# Mutating a minibinder against a Pelagicoccus protein

The starting design was a 67-residue helical minibinder ending in a proline-rich tail, and modelling could not settle where it sat on its target. That target was an SMP-30/Gluconolaconase/LRE-like region-containing protein from Pelagicoccus, possibly a single domain of it. All structures and binding effects described here were computed, and none was measured in an experiment.

Target sequence: MNTITEISRLKAPADLPQSLAWHADALWMGSLATKRIYQIDVETWTVKSEFPAPGNPFGMVSSGEELRVLCGETEEDNRFIRRLIPAHGFDTAFKIQCPDDTGSQLGFDGSSLHVSQWYNQVVLSLSPNGDVLETYRSPRGICGQVIIGDYIYIANTADEETNDYYLGRIDTKSGEYEDLANIPFQARALAHDGESFWTNHRAAGETVKFSL

Starting binder sequence: PPPHFEEVVRMLMNIKPFFELSLSEEEKEELSEKAEELIEELREEPDEKEARRMVIRLAKRMPGPPF

The two are predicted to dock like this:
């Protein structure tokens, strides 16, 4: 199994870069250090806009004209899906509780939101009300996801403190998992710009563009 | 014990802080005590969803980077 091919490695606009999403030709990133969401122009690597989040922005996904952000809130770190409207900010009326009060990253297949869960090693497809529609199993804890076609691509690891991370995918038709590459650092989040993958090397404060 | 007990205990045992000895001896002892108490509570928890949440709540309080 090959290691990912790094195309570029860039200093994130804030420490502890966590969530990532590709939306409207920009990379969106949430920081656990600042509790803010940043819209990044990837051609100039400059911040175009930023928003305070209602909690720790663990996950993010593009959904139509909007973003969904998985936020850790409360003293118990309960996890909720929040709505971010570009040009306006977070909609306080939209709030979906994550199953089992946990969730690491978000995905969207054009119809349904998907929540990955590191502790349960699953990706859950959700109804608009947050009810579980489908369950997809990972061999390891999930720390990033992006859905492309019929596949859920996941960053996953058995031990968060090692540099032994994996990029793999789950075929949504069969439920079968396949390892694709090693990720030799403690990755968080996964996004795809139509050509390349993006992730964070969180502890290093860096965002990484890569290919298989 | 409930039918989900063994699976939920396995979930607890697979959480890194209980299987990796990177913690101080004081931290390991405290976590071991909390884990033993949790196992006794799990024996009596009839709702699998609540049992899983109990394990996740313990995991979230442990040292290490959150997901």
């Amino acid at each position: 199994m090959n290691t990912i091919t790094e195309i570029s490695r860039l200093k994130a606009p804030a420490d502890l870069p966590q969530s990532l999403a590709w939306h409207a030709d920009a990379l969106w990133m949430g920081s656990l250090a600042t509790k803010r969401i940043y819209q990044i122009d990837v051609e100039t690597w400059t911040v175009k806009s930023e928003f305070p989040a209602p909690g720790n922005p663990f996950g993010m996904v593009s959904s139509g004209e909007e973003l969904r952000v998985l936020c850790g809130e409360t003293e118990e770190d309960n996890r909720f899906i929040r709505r971010l409207i570009p040009a306006h900010g977070f909609d306080t009326a939209f709030k979906i509780q994550c199953p089992d009060d946990t969730g690491s990253q978000l995905g969207f297949d054009g119809s349904s939101l998907h929540v990955s869960q590191w502790y349960n090693q699953v990706v859950l497809s959700l109804s608009p009300n947050g009810d579980v529609l489908e369950t997809y199993r990972s061999p390891r804890g999930i720390c990033g996801q992006v859905i492309i076609g019929d596949y859920i691509y996941i960053a996953n690891t058995a031990d968060e403190e090692t540099n032994d991370y994996y990029l793999g995918r789950i075929d949504t038709k069969s439920g079968e998992y396949e390892d694709l590459a090693n990720i030799p650092f403690q990755a968080r989040a996964l996004a795809h710009d139509g050509e390349s993958f993006w992730t964070n090397h969180r502890a290093a404060g860096e965002t990484v563009k890569f290919s298989l | 014990p409930p039918p989900h007990f063994e699976e939920v205990v396995r979930m607890l045992m697979n959480i890194k802080p209980f299987f990796e000895l990177s913690l101080s001896e004081e931290e390991k002892e405290e976590l071991s005590e909390k884990a033993e108490e949790l196992i006794e509570e799990l024996r009596e928890e009839p709702d699998e969803k609540e049992a899983r949440r109990m394990v996740i709540r313990l995991a979230k309080r442990m040292p290490g980077p959150p997901f």

Each candidate carried one binder mutation and was compared with the working design, the best sequence up to that point.

## Proline 66 to arginine

Pro66 lay in the binder's tail, with no contacts that could be reliably assigned. Arginine was predicted to leave binding about the same and was not kept. It formed a salt bridge with target Glu160, but that charge pair was apparently too little to anchor the binder.

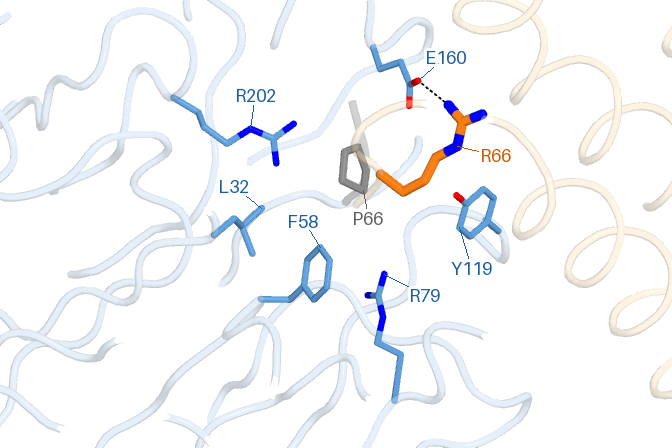
Proline 66 to arginine, with the old side chain gray, the new one orange and target residues, including Glu160 and Arg202, blue. The close-ups each come from a single predicted structure, whose polar contacts are dashed; a bond that most other predictions lack is treated as absent in the text.

## Phenylalanine 18 to methionine

Phe18 belonged to the binder's first helix, and its partners were likewise uncertain. The methionine candidate was predicted to bind far better and became the working design. Met18 rested against target Trp118, Tyr119 and Gln121. Its flexible, nonpolar chain probably adapted to this largely aromatic patch more easily than a rigid ring could.

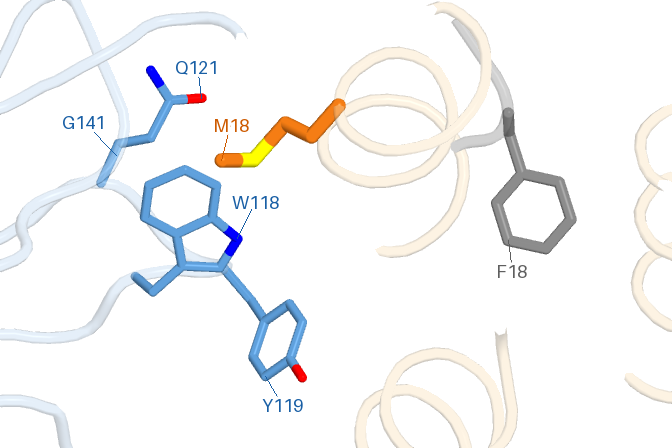
Phenylalanine 18 to methionine near target Trp118, Tyr119 and Gln121, with the old binder laid onto the new pose.

## Alanine 59 to phenylalanine

In the binder's third helix, Ala59 touched target Tyr119. Phenylalanine was predicted to improve binding and was carried forward. Phe59 met the same tyrosine, so the gain likely came from enlarging an existing contact, with a ring covering more surface than a methyl group.

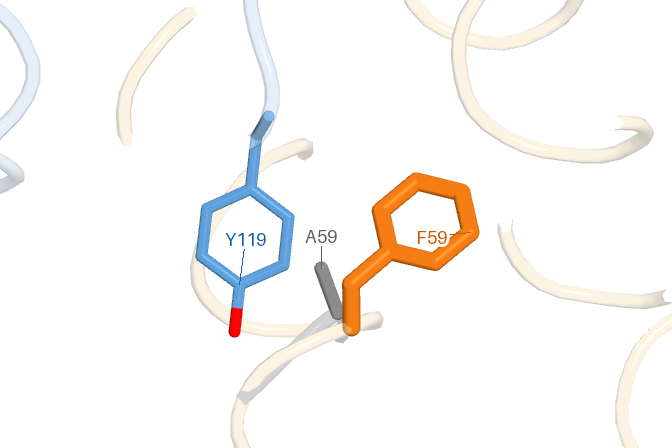
Alanine 59 to phenylalanine beside target Tyr119.

## Arginine 53 to asparagine

Arg53, also in the third helix, lay against target Asp100 and Asp101 and formed a salt bridge with the latter. With asparagine, the design was predicted to bind much worse, so arginine stayed.

Asn53 still touched both aspartates, but a hydrogen bond to Asp101 replaced the salt bridge. Binder Arg57 also went from a salt bridge with target Glu76 to simple contact. This acidic surface seems to need an opposing charge, which a neutral amide cannot supply.

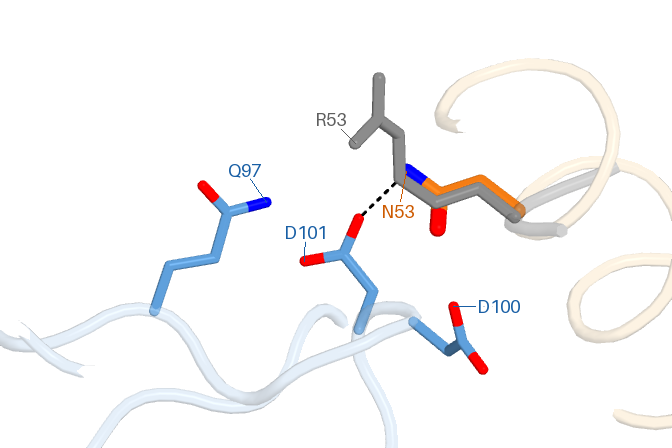
Arginine 53 to asparagine near target Gln97, Asp100 and Asp101.

## Isoleucine 15 to tyrosine

From the first helix, Ile15 leaned on target Tyr119. Tyrosine in its place was predicted to impair binding severely and was dropped. The candidate had no dependable placement from which to read contacts. The larger, hydroxyl-bearing ring may not have fitted the space that isoleucine occupied.

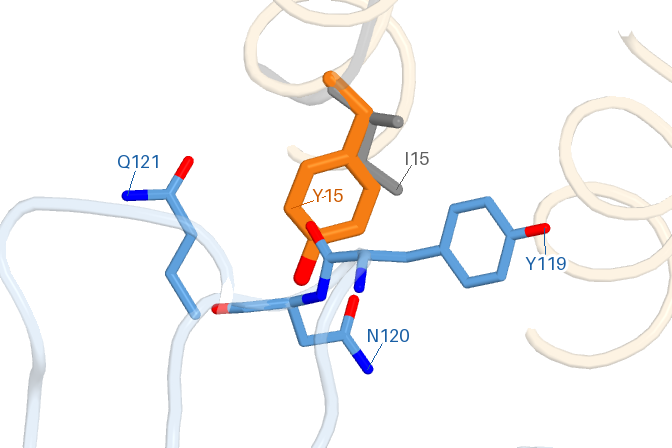
Isoleucine 15 to tyrosine near target Tyr119, Asn120 and Gln121, with the candidate laid onto the earlier pose.

## Isoleucine 56 to glutamate

Ile56 of the third helix sat against target Thr102 and Tyr119. The glutamate candidate was predicted to bind far worse and was set aside. Its position on the target became uncertain. Plausibly, the mutation both removed a nonpolar contact and brought a negative charge close to the target's Asp100 and Asp101.

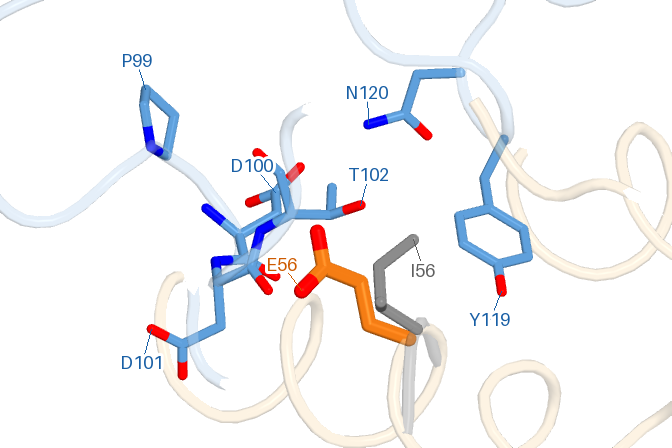
Isoleucine 56 to glutamate near target Asp100, Asp101, Thr102 and Tyr119, with the candidate laid onto the earlier pose.

## Isoleucine 15 to threonine

Binder Ile15, still against target Tyr119, was next exchanged for a smaller residue. Threonine was predicted to impair binding greatly, and isoleucine remained. No trustworthy arrangement of the complex emerged. Threonine branches like isoleucine but is shorter and polar, so together with the tyrosine result, this suggests a need for a medium-sized hydrophobic side chain.

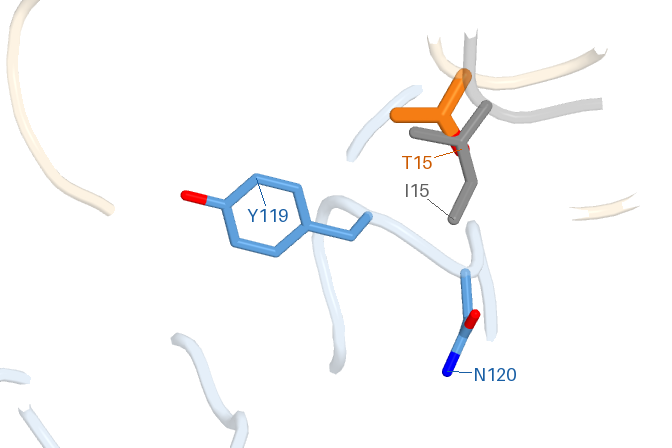
Isoleucine 15 to threonine beside target Tyr119 and Asn120.

## Leucine 21 to tryptophan

Leu21, further along the first helix, contacted target Ala158 and Asp159. Much worse binding was predicted for tryptophan, which was not adopted. Trp21 touched Asp159 and hydrogen-bonded to it but lost Ala158. The bulky ring may have sat poorly against this target loop despite the new bond.

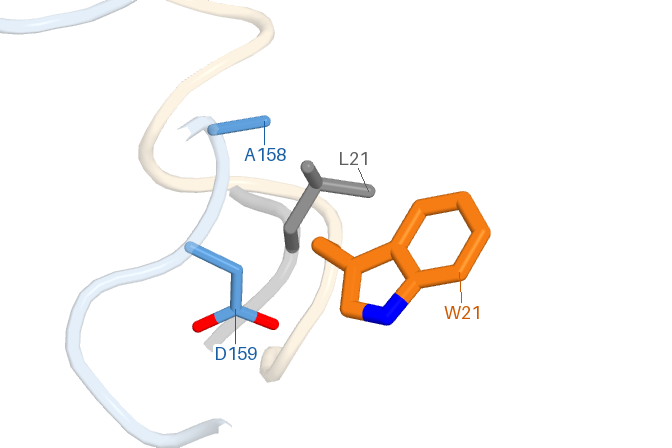
Leucine 21 to tryptophan beside target Ala158 and Asp159.

## Phenylalanine 19 to histidine

Phe19 in the first helix pressed against target Trp118 and Tyr119. The histidine candidate was predicted to bind far worse and was discarded. It could not be placed with confidence. Although histidine is aromatic, it is smaller and more polar, and probably made a poor cover for these target rings.

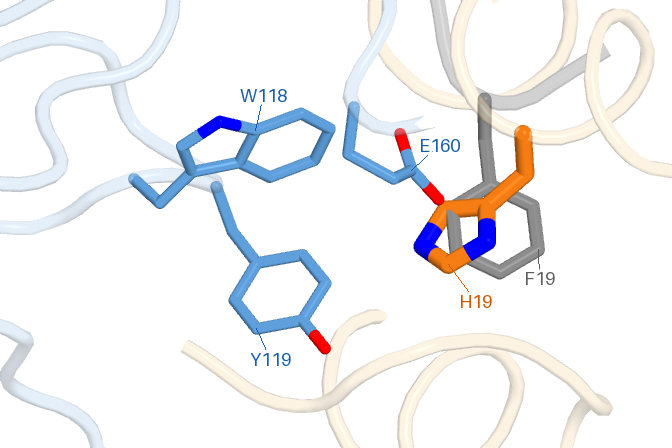
Phenylalanine 19 to histidine near target Trp118, Tyr119 and Glu160.

## Proline 65 to phenylalanine

In the tail, Pro65 rested on target Glu160. Phenylalanine was predicted to impair binding, so proline was retained. Phe65 touched target Glu160 and Arg202 and made a backbone hydrogen bond to Glu160. These added contacts do not explain the decline, but losing proline's restraint on the backbone might.

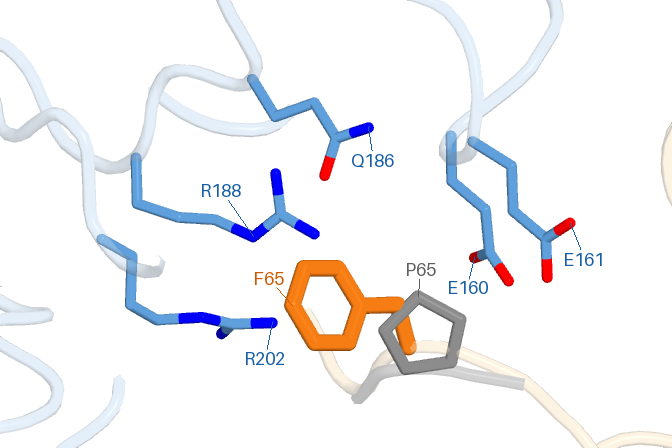
Proline 65 to phenylalanine near target Glu160, Glu161 and Arg202.

## Glycine 64 to tyrosine

Neighbouring Gly64 only grazed target Glu160. With tyrosine there, the candidate was predicted to bind worse and was not kept.

Tyr64 reached target Leu32, but the third helix lost both Arg57's salt bridge to target Glu76 and Lys60's hydrogen bond to that residue's backbone. Lys60 also came near the similarly charged target Arg79. Glycine may have allowed a bend in the tail that kept the helix well seated.

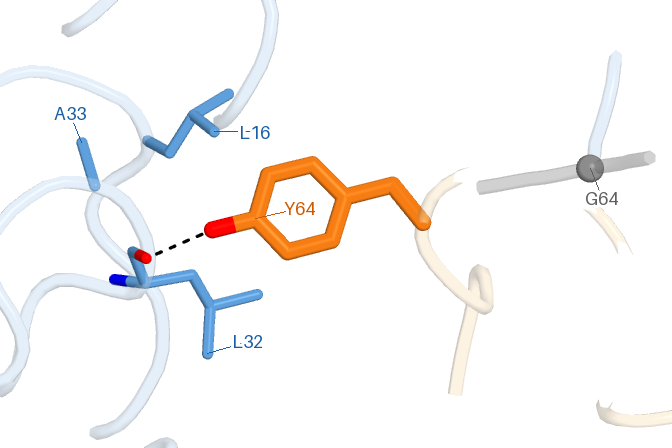
Glycine 64 to tyrosine near target Leu16, Leu32 and Ala33, with the old binder laid onto the new pose.

## Leucine 21 to valine

This mutation shortened binder Leu21, which lay against target Ala158 and Asp159. Predicted binding was essentially unchanged, and the working design kept leucine. Val21 touched only Asp159, while binder Arg61 gained a salt bridge with target Glu76. The loss and the gain may have offset each other.

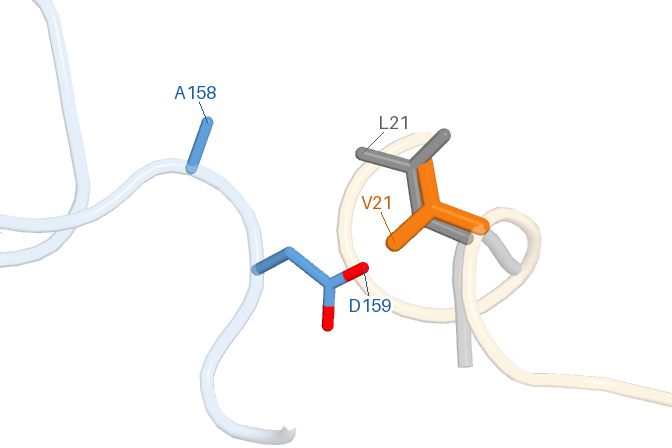
Leucine 21 to valine beside target Ala158 and Asp159.

## Lysine 60 to histidine

From the third helix, Lys60 hydrogen-bonded to the backbone of target Glu76, Asp77 and Asp101. Histidine was predicted to impair binding sharply and was rejected.

His60 kept the bonds to Glu76 and Asp77, lost the one to Asp101 and bonded to target Thr102. It also touched target Asp77, Arg79, Thr102 and Tyr119, while binder Arg57 and Arg61 gained contacts with Glu76. Lysine's charged tip, bridging backbone oxygens on separate loops, was probably worth more than all these additions.

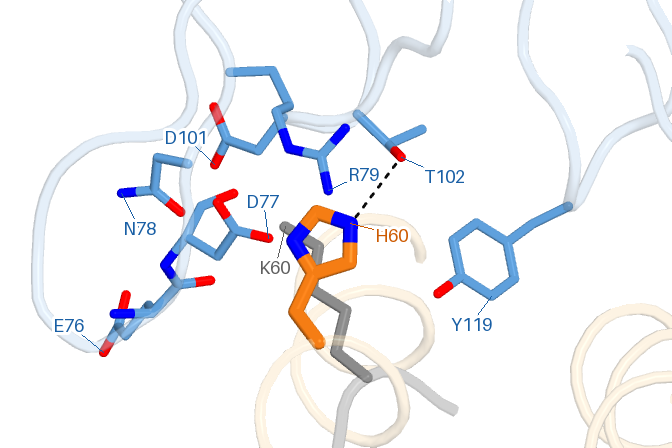
Lysine 60 to histidine among target Glu76, Asp77, Arg79, Asp101, Thr102 and Tyr119.

## Phenylalanine 67 to leucine

The binder's C-terminal Phe67 contacted target Trp118, Cys143, Glu160 and Arg188, with a backbone hydrogen bond to Arg79. The leucine candidate was predicted to bind better and took over as the working design.

Leu67 preserved that bond and the contacts with Trp118 and Glu160, but traded Cys143 and Arg188 for target Tyr119. Binder Pro66 also settled against target Leu32. The smaller side chain may have let the tail fit more closely.

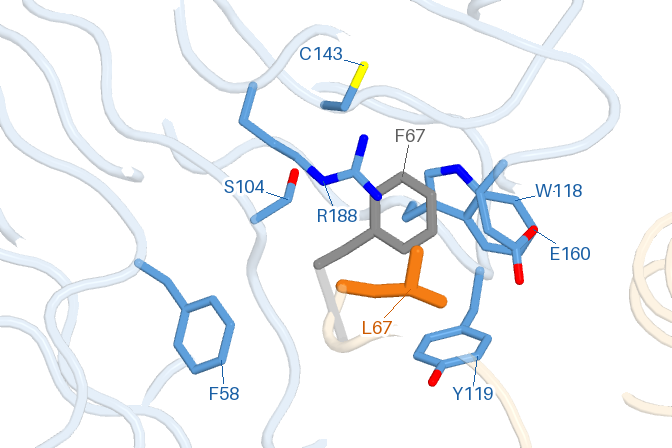
Phenylalanine 67 to leucine among target Trp118, Tyr119, Cys143, Glu160 and Arg188.

## Methionine 62 to arginine

Met62, in the loop after the third helix, had no consistent partner on the target. Arginine was predicted to impair binding heavily, and methionine stayed.

Arg62 found no lasting partner either. Although binder Leu67 gained target Arg188, Pro65 came away from target Glu160 and Glu161, and Pro66 from target Leu32. Methionine may therefore have helped indirectly, by positioning the tail.

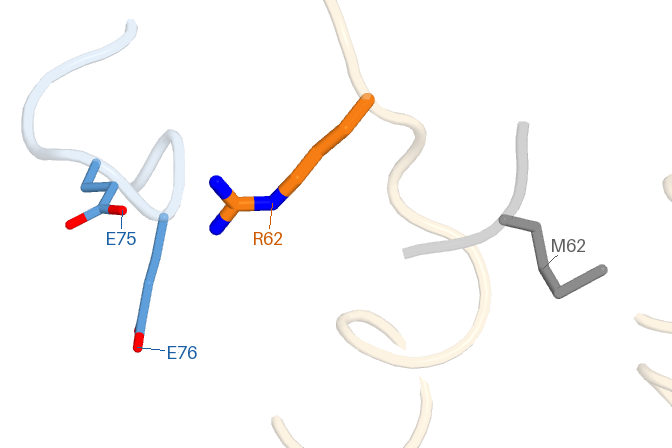
Methionine 62 to arginine with target Glu75 and Glu76, the old binder laid onto the new pose.

## Leucine 21 to isoleucine

In the current working design, Leu21 touched target Ala158. Its isomer gave a candidate that was predicted to bind far worse and was not carried forward.

Ile21 met target Asp159 instead. Elsewhere, binder Met18 lost target Tyr119, Arg52 lost its salt bridge to target Asp100, and Pro66 left target Leu32. These scattered losses suggest that the binder shifted. Branching near the backbone cannot be the whole reason, since valine shares it and was tolerated, albeit before the mutation at position 67.

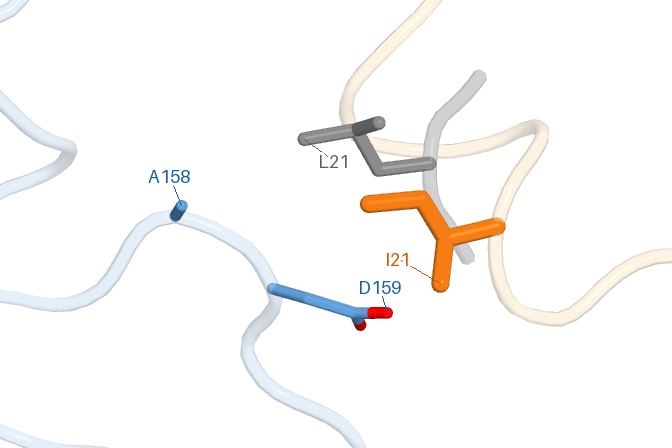
Leucine 21 to isoleucine beside target Ala158 and Asp159.

## Proline 65 to isoleucine

Binder Pro65 now lay against target Glu160 and Glu161. Isoleucine was predicted to impair binding and was not kept. Ile65 merely brushed Glu160, Pro66 lost target Leu32, and Leu67 lost its backbone bond to target Arg79. As with phenylalanine here, removing proline probably disturbed the tail's shape.

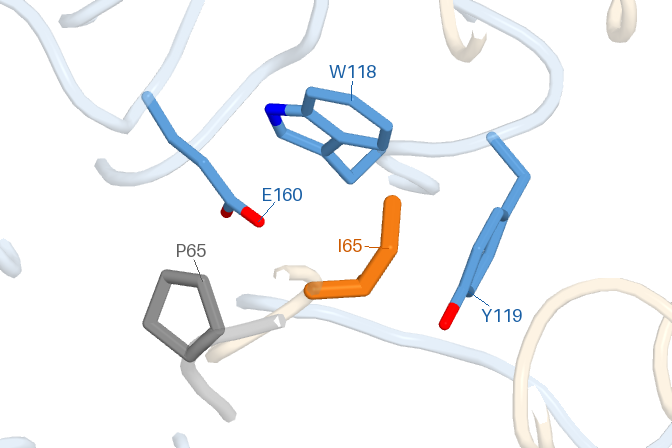
Proline 65 to isoleucine near target Trp118, Tyr119 and Glu160, with the old binder laid onto the new pose.

## The resulting design

The best design combined phenylalanine 18 to methionine, alanine 59 to phenylalanine and phenylalanine 67 to leucine. It was predicted to bind far better than the starting design, and its interface was modelled with confidence.

Final binder sequence: PPPHFEEVVRMLMNIKPMFELSLSEEEKEELSEKAEELIEELREEPDEKEARRMVIRLFKRMPGPPL

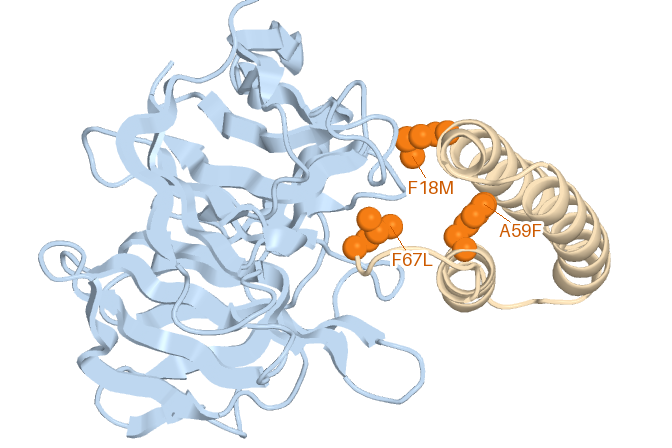
The whole final complex, with the target pale blue, the binder pale orange and side chains that differ from the start as orange spheres.

## What this target wants from a binder

The predictions favor a hydrophobic cluster around target Tyr119 and Trp118, supplied by binder Ile15, Met18, Phe19, Ile56, Phe59 and Leu67. The preferred size depended on position: phenylalanine beat alanine at 59, but yielded to methionine at 18 and leucine at 67. More polar replacements at 15, 19 and 56 were strongly disfavored.

Beside that cluster, the predictions favor long, positively charged side chains. Binder Arg52 and Arg53 paired with target Asp100 and Asp101, and Lys60 bonded to the target backbone at Asp77 and Asp101. Asparagine at 53 and histidine at 60 were poor substitutes even though both made hydrogen bonds.

At binder position 21, facing target Ala158, the predictions favor leucine or valine over tryptophan or isoleucine. In the tail they favor keeping Met62, Gly64 and Pro65, which probably set its shape, and avoiding mutations that add a local contact while disturbing the rest of the interface.